Tuning a nanobody against tubulin-specific chaperone A

The target was tubulin-specific chaperone A from Debaryomycetaceae.

Target sequence: MGPSPLQIKVNALKRLIKEEKLSKQEVAEQEQHINQMKANNADEYELKKQIQVLEESQRMVPEVTKKVAEYRQALKEFLDSYKGDEDVTEAKELL

Starting nanobody, numbered sequentially along the chain: DVQLQASGGGSVQAGGSLRLSCVASQNIFDIDSMGWYRQVPGSQRERVALILGDLPLLAGSVEGRFTISRDNAKNSIYLQMNNLKPEDSAVYYCRAYKRRIYWGQGTQVTVSS

Backbone model:
Amino acid sequence: MGPSPLQIKVNALKRLIKEEKLSKQEVAEQEQHINQMKANNADEYELKKQIQVLEESQRMVPEVTKKVAEYRQALKEFLDSYKGDEDVTEAKELL
Amino acid sequence: DVQLQASGGGSVQAGGSLRLSCVASQNIFDIDSMGWYRQVPGSQRERVALILGDLPLLAGSVEGRFTISRDNAKNSIYLQMNNLKPEDSAVYYCRAYKRRIYWGQGTQVTVSS
Repeated sequence: MGPSPLQIKVNALKRLIKEEKLSKQEVAEQEQHINQMKANNADEYELKKQIQVLEESQRMVPEVTKKVAEYRQALKEFLDSYKGDEDVTEAKELL
Repeated sequence: DVQLQASGGGSVQAGGSLRLSCVASQNIFDIDSMGWYRQVPGSQRERVALILGDLPLLAGSVEGRFTISRDNAKNSIYLQMNNLKPEDSAVYYCRAYKRRIYWGQGTQVTVSS
């Protein structure tokens, strides 16, 4: 048997929350990398390439945050009409 | 530990297509996320696409051109790359997250004008 509809939604939201944290960590790590390059007088062309990588990472963060909010709302709506007998404690803690 | 084997790279003219494959050594149902990063010499790896369960997330620069998918029965994810541009040339790495990040060996993609 596969996971229940409740468990699918809970697991999806948990994965998104983890990825949101990882996405923010990637931005922070790239910022540190760029700072080290500046301190080491890195080539201007190489620095511009790394700034473009930072900008892509920065754009991803609000995309993931938006997905977290969307999936959290979907879980809330699912729980408002839920009539099953599964334990909903973890799902409610994610709201 | 998760071992990842990427394949499917190659050379193609601009506007062409390639499909990358990544096979995991474990059941990918148990892996929190998988995806693709790319790297040109002298740069950090850049996120291209992730798949979180069945949810794909694409970088803005490839949205509409690339598609990420998974096949649980084959423990694999795929990156379909359409309408390729010279700017897409890079070594592509498969990435998995399970308690920590794991990387596959890269596969070279070269897009000529």

All structures and binding effects here were computed, and it would take experiments to confirm them.

The first mutant changed L to P at position 50, in the binder's CDR2, where the leucine rested against the target's E19. The predicted effect on binding was unfavorable, so the starting design remained the reference, the best design so far. The mutant could not be placed on the target with confidence. Proline restricts the backbone and has no amide hydrogen to donate, so it may have distorted the start of CDR2.

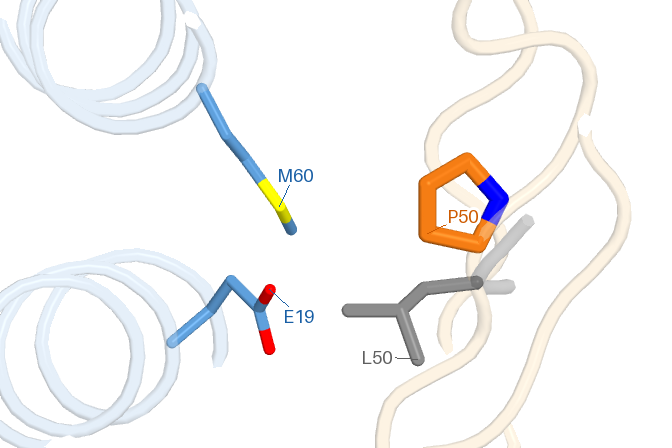
L to P at position 50 beside target E19 and M60, with the old side chain in gray, the new one in orange and target residues in blue. The close-ups each come from a single predicted structure, whose polar contacts are dashed; the text goes by what most predictions agree on, which may be fewer bonds.

The next mutant combined L to F at position 57 in CDR2 with Y to S at position 97 in CDR3. L57 only grazed the target's V64, while Y97 lay against its L22. The pair seemed to enhance predicted affinity, and this mutant became the reference.

F57 nestled against the target's L16, M60, V64 and K67, and S97 formed a hydrogen bond to K18. The binder's K98 backbone also bonded to K18, and its I101 settled against L22. A broad aromatic ring plausibly suited that largely hydrophobic helical surface, while the small serine may have let CDR3 sit closer. Because the mutations came together, neither could take the credit alone.

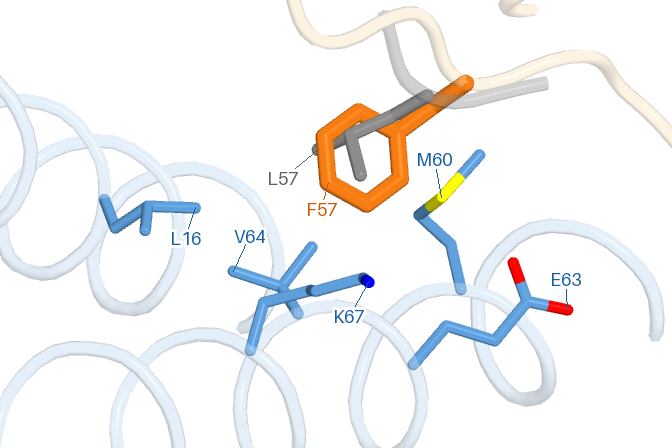
L to F at position 57, with target L16, M60, E63, V64 and K67.

Also in CDR3 came I to T at position 101, replacing the isoleucine that now touched the target's L22. The prediction was for a looser binder than the reference. T101 made no lasting contact. The binder's R47 gained a hydrogen bond to S23, but its L52, L55 and A59 lost their contacts with R15, K67 and E56, respectively. Threonine is smaller and more polar, and probably made a poor partner for a leucine.

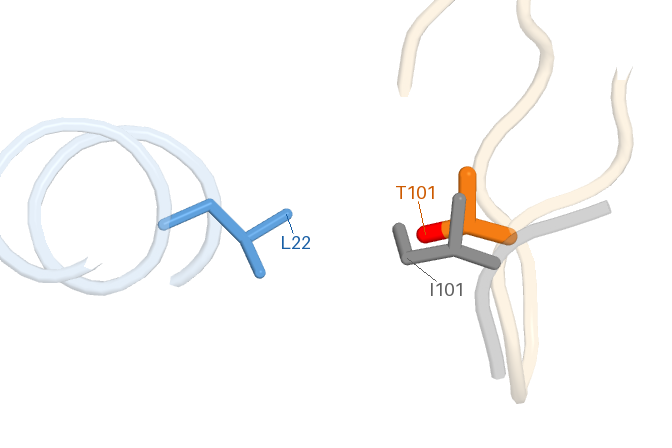
I to T at position 101, with target L22.

Then came F to I at position 57, exchanging the ring that covered the target's L16, M60, V64 and K67. This mutant's predicted binding fell far below that of the reference, and no reliable bound arrangement emerged. Hydrophobicity alone was apparently not enough. Isoleucine branches close to the backbone and probably could not span the surface that a flat ring did.

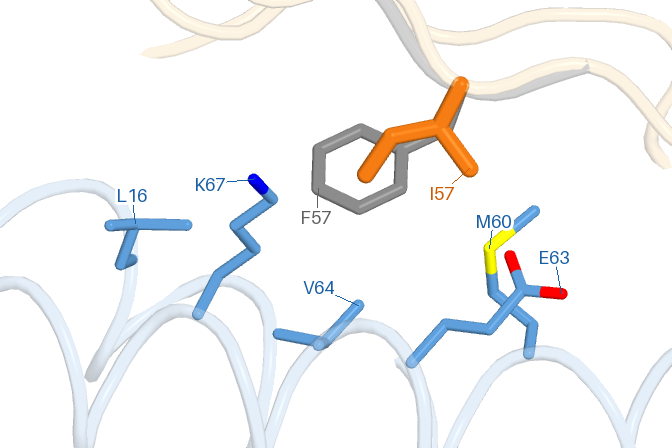
F to I at position 57, overlaid on the reference's pose, with target L16, M60, E63, V64 and K67.

Another mutant paired D to E at position 32 in CDR1 with R to G at position 95 in CDR3. D32 sat against the target's R15 and K18 and formed salt bridges with both, while R95 formed one with E19. The computed verdict was strongly unfavorable, and the model found no convincing way to dock the mutant. Glycine removed the charge that paired with E19, and glutamate moved an acidic group farther from the backbone. Either or both could have been responsible.

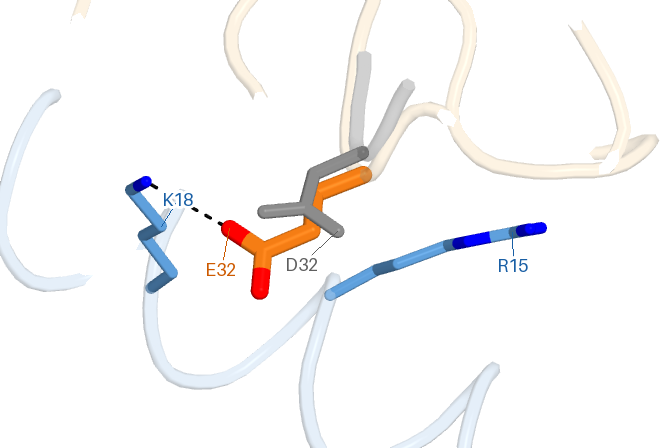
D to E at position 32, with target R15 and K18.

Back in CDR2, the next mutation was L to V at position 52, where the leucine touched the target's R15, L16 and E19. It appeared to raise predicted affinity by a large margin, and the mutant became the reference. V52 touched the same residues, so the contacts did not explain the gain. One possibility is that the shorter side chain let the loop lie more comfortably against the helix.

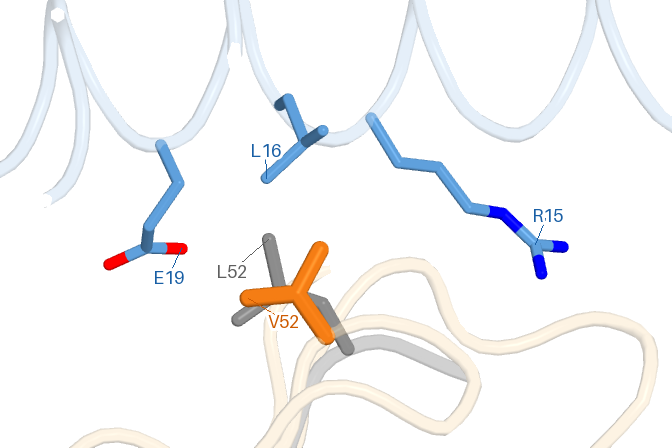
L to V at position 52, with target R15, L16 and E19.

In this reference, F57 lay against the target's L16, M60, E63, V64 and K67, and the next mutant changed F to A at position 57. The modelled result was a much looser binder, with no dependable placement on the target. Alanine's lone methyl group presumably left most of that surface uncovered.

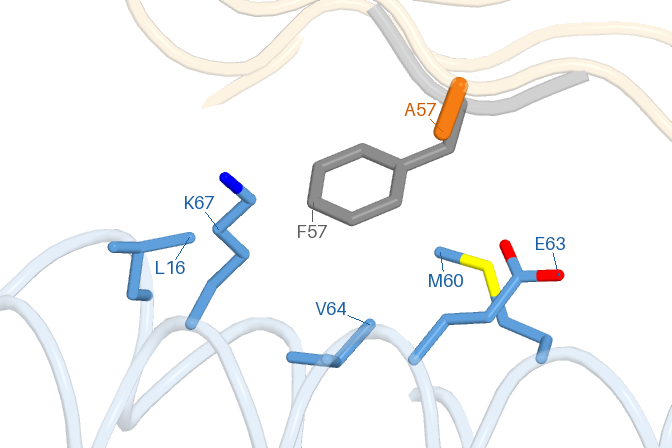
F to A at position 57, overlaid on the reference's pose, with target L16, M60, E63, V64 and K67.

F to R at position 57 put a long, charged side chain in place of the same ring. In predicted binding, this mutant underperformed the reference by a wide margin, and its position on the target was again uncertain. Arginine might in principle pair with the target's E63, but it would also bring positive charge near K67 and the hydrophobic L16, M60 and V64. The site seemed to call for both bulk and a nonpolar face.

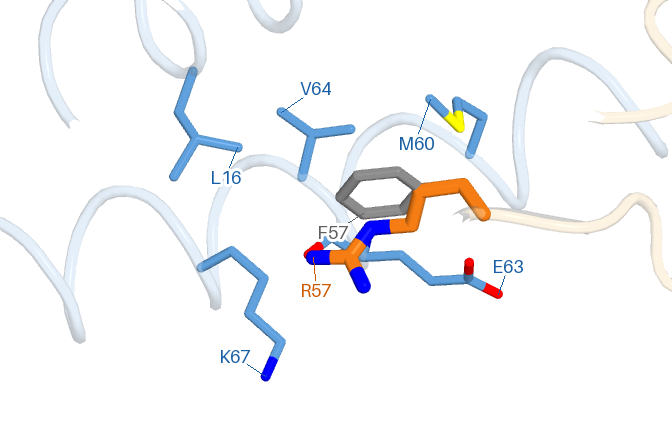
F to R at position 57, overlaid on the reference's pose, with target L16, M60, E63, V64 and K67.

Nearby in CDR2 came L to V at position 55, where the leucine contacted the target's L16, K67 and Y71. The predicted effect was favorable, and the mutation was carried into a new reference. V55 kept K67 and Y71 but no longer reached L16, and the backbone of the binder's L58 gained a hydrogen bond to the target's R59. Trimming the side chain may have let the loop settle, which would have outweighed the lost contact.

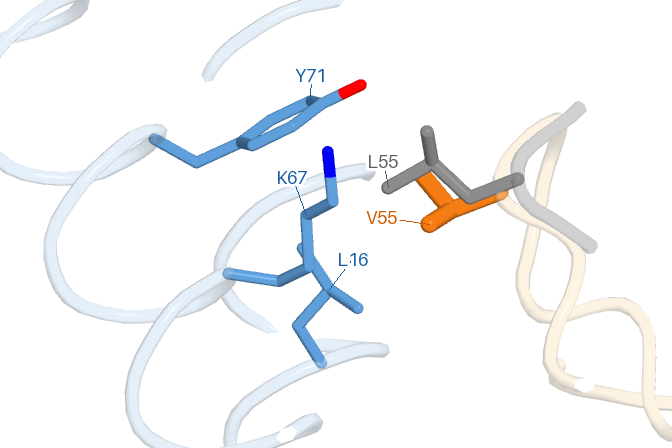
L to V at position 55, with target L16, K67 and Y71.

In CDR1, D to G at position 30 was combined with D to E at position 32. D30 only brushed the target's R15, whereas D32 had close contacts and salt bridges with R15 and K18. Together the mutations seemed to diminish predicted affinity, and the reference stayed.

G30 still just brushed R15. E32 touched both basic residues but kept a salt bridge only with K18, and the binder's S97 lost its hydrogen bond to K18. The longer acid may have been poorly placed to serve both partners, though the glycine could also have contributed. That E32 could dock here cast some suspicion on the loss of R95 in the earlier pair, although the surrounding sequence differed.

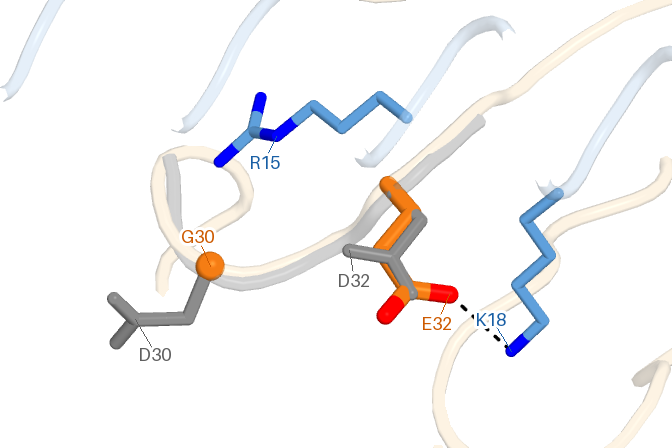
D to E at position 32 and D to G at position 30, with target R15 and K18.

R to G at position 99 removed a CDR3 side chain that made only glancing contact with the target's K18. The mutant was predicted to bind neither more tightly nor more loosely, so the reference was kept. G99 had no persistent contact. The binder's D32 stopped packing against K18, and S97 and K98 lost their hydrogen bonds to it. That these losses cost so little suggested that the bonds from CDR3 to K18 were not essential.

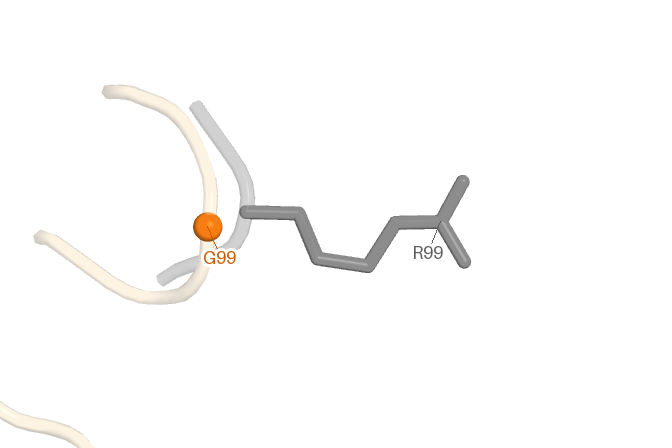
R to G at position 99, with no target residue near enough to draw.

Next was L to V at position 58, a CDR2 residue whose backbone formed a hydrogen bond to the target's R59. The mutant's computed binding roughly matched that of the reference, which stayed in place. V58 lacked that bond and only skimmed E63. The side chain probably lay at the margin of the interface, and the bond to R59 was apparently dispensable.

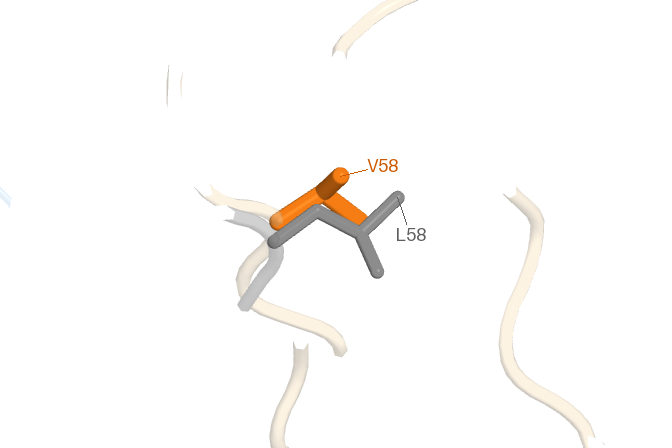
L to V at position 58, with no target residue near enough to draw.

L to P at position 58 replaced the same leucine, with its backbone bond to the target's R59. The predicted verdict was neutral, and the reference was again unchanged. P58 also lost the bond and barely reached E63, while the binder's framework residue Q44 gained a contact with Q30. Unlike position 50, this part of the loop seemed able to accommodate proline's rigid backbone.

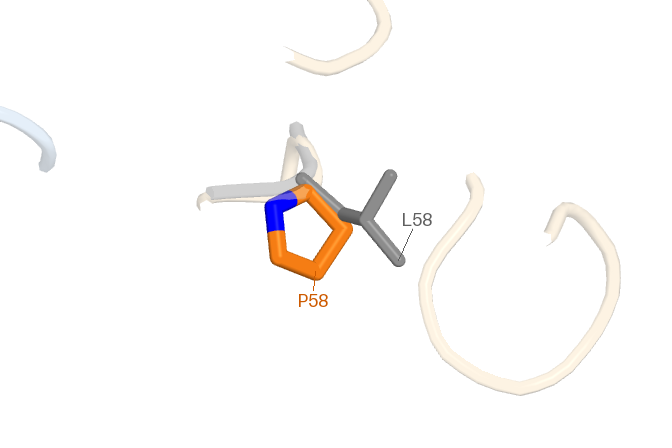
L to P at position 58, with no target residue near enough to draw.

The following mutant joined V to L at position 55 with S to L at position 97. V55 rested on the target's K67 and Y71, and S97 was hydrogen bonded to K18. The combination appeared to lower predicted affinity and was not kept.

L55 regained its contact with L16, and L97 lay against K18 and L22 without the hydrogen bond. The binder's R47 traded its salt bridge and hydrogen bond to E56 for contacts with E19 and S23, and L58 lost its bond to R59. The larger side chains touched more of the target but may have shifted the binder's seating. Leucine at position 55 had already compared poorly with valine, so the effect of L97 itself remained unclear.

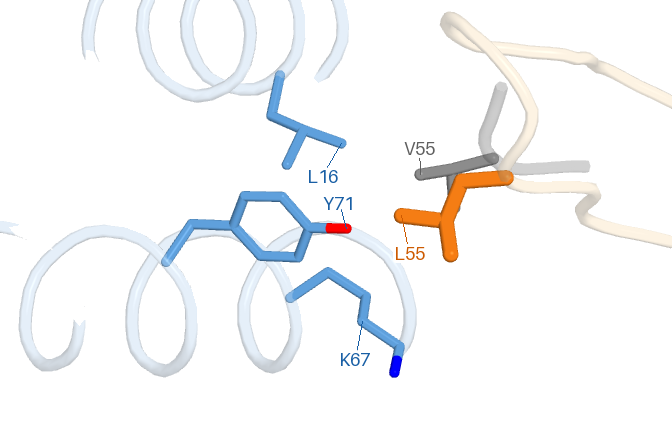
V to L at position 55, with target L16, K67 and Y71.

In CDR1, F to M at position 29 replaced a residue that touched the target's P3 and bonded through its backbone to R15. The model made this mutant about as tight a binder as the reference, which was retained. M29 lost the P3 contact but kept the backbone bond, which needs no particular side chain. The ring's contact with P3 therefore seemed to add little.

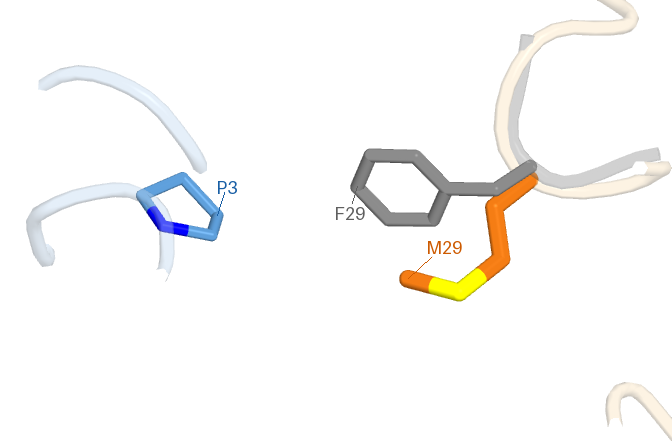
F to M at position 29, with target P3.

D to M at position 32 exchanged the aspartate that formed salt bridges with the target's R15 and K18 for a nonpolar residue. Predicted binding lagged far behind the reference. M32 made only faint contact with R15. The binder's R47 and A59 both lost hold of E56, and R47 formed a salt bridge with E26 instead. With nothing to offer the positive charges, methionine likely removed an anchor and let the interface shift.

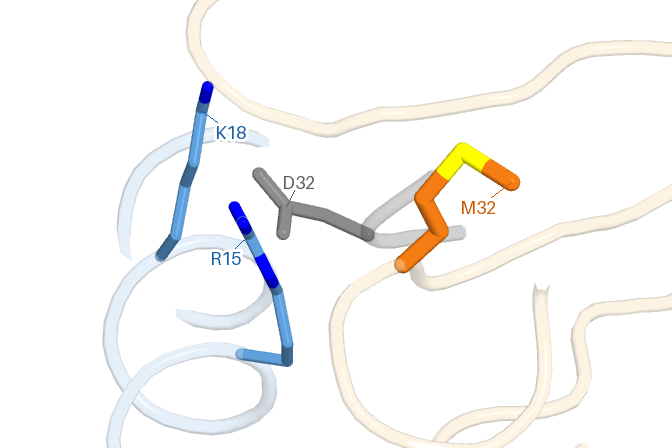
D to M at position 32, with target R15 and K18.

D to T at position 32 put a short, uncharged polar residue in place of that same bridging aspartate. The computed effect was unfavorable, though less severe than with methionine. T32 stayed against the target's R15 and K18 and hydrogen bonded to K18, but the salt bridges were gone, as was the bond from the binder's S97 to K18. A hydroxyl group seemed to replace only part of what the negative charge provided.

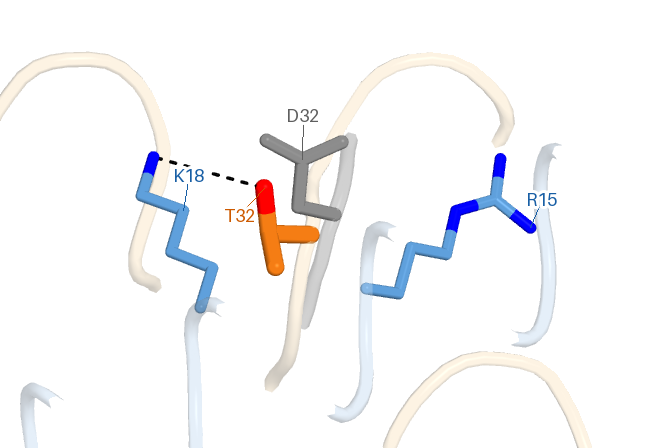
D to T at position 32, with target R15 and K18.

The best design overall therefore carried L to V at position 52, L to V at position 55, L to F at position 57 and Y to S at position 97. It was predicted to bind far better than the starting nanobody, and its interface was modelled with confidence.

Final sequence: DVQLQASGGGSVQAGGSLRLSCVASQNIFDIDSMGWYRQVPGSQRERVALIVGDVPFLAGSVEGRFTISRDNAKNSIYLQMNNLKPEDSAVYYCRASKRRIYWGQGTQVTVSS

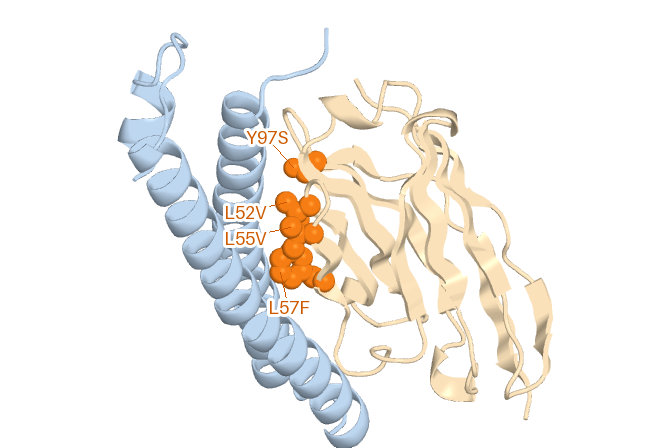
The final complex, with the target in pale blue, the binder in pale orange and the side chains that differ from the start as orange spheres.

For this target, the predictions favored a binder that covers a hydrophobic helical patch and matches the charges beside it. In CDR2, that meant a large aromatic residue at position 57 over the target's L16, M60 and V64, with compact valines at position 52, against R15, L16 and E19, and at position 55, against K67 and Y71. In CDR1, it meant a short acid at position 32 to pair with R15 and K18. In CDR3, it meant a hydrophobic residue at position 101 against L22. Serine at position 97 and the R95 salt bridge to E19 also belonged to the favored design, though neither was tested alone. The framework's Y37, S43, Q44, E46 and R47 contacted the target too, but were never varied.

Binder positions 29, 58 and 99 tolerated the changes tried, without predicted gain. The predictions argued against proline at position 50, leucine at 52 or 55, a small, branched or charged residue at 57, an uncharged one at 32 and threonine at 101. They tended to favor side chains that fit their site over those that simply touched more of the target.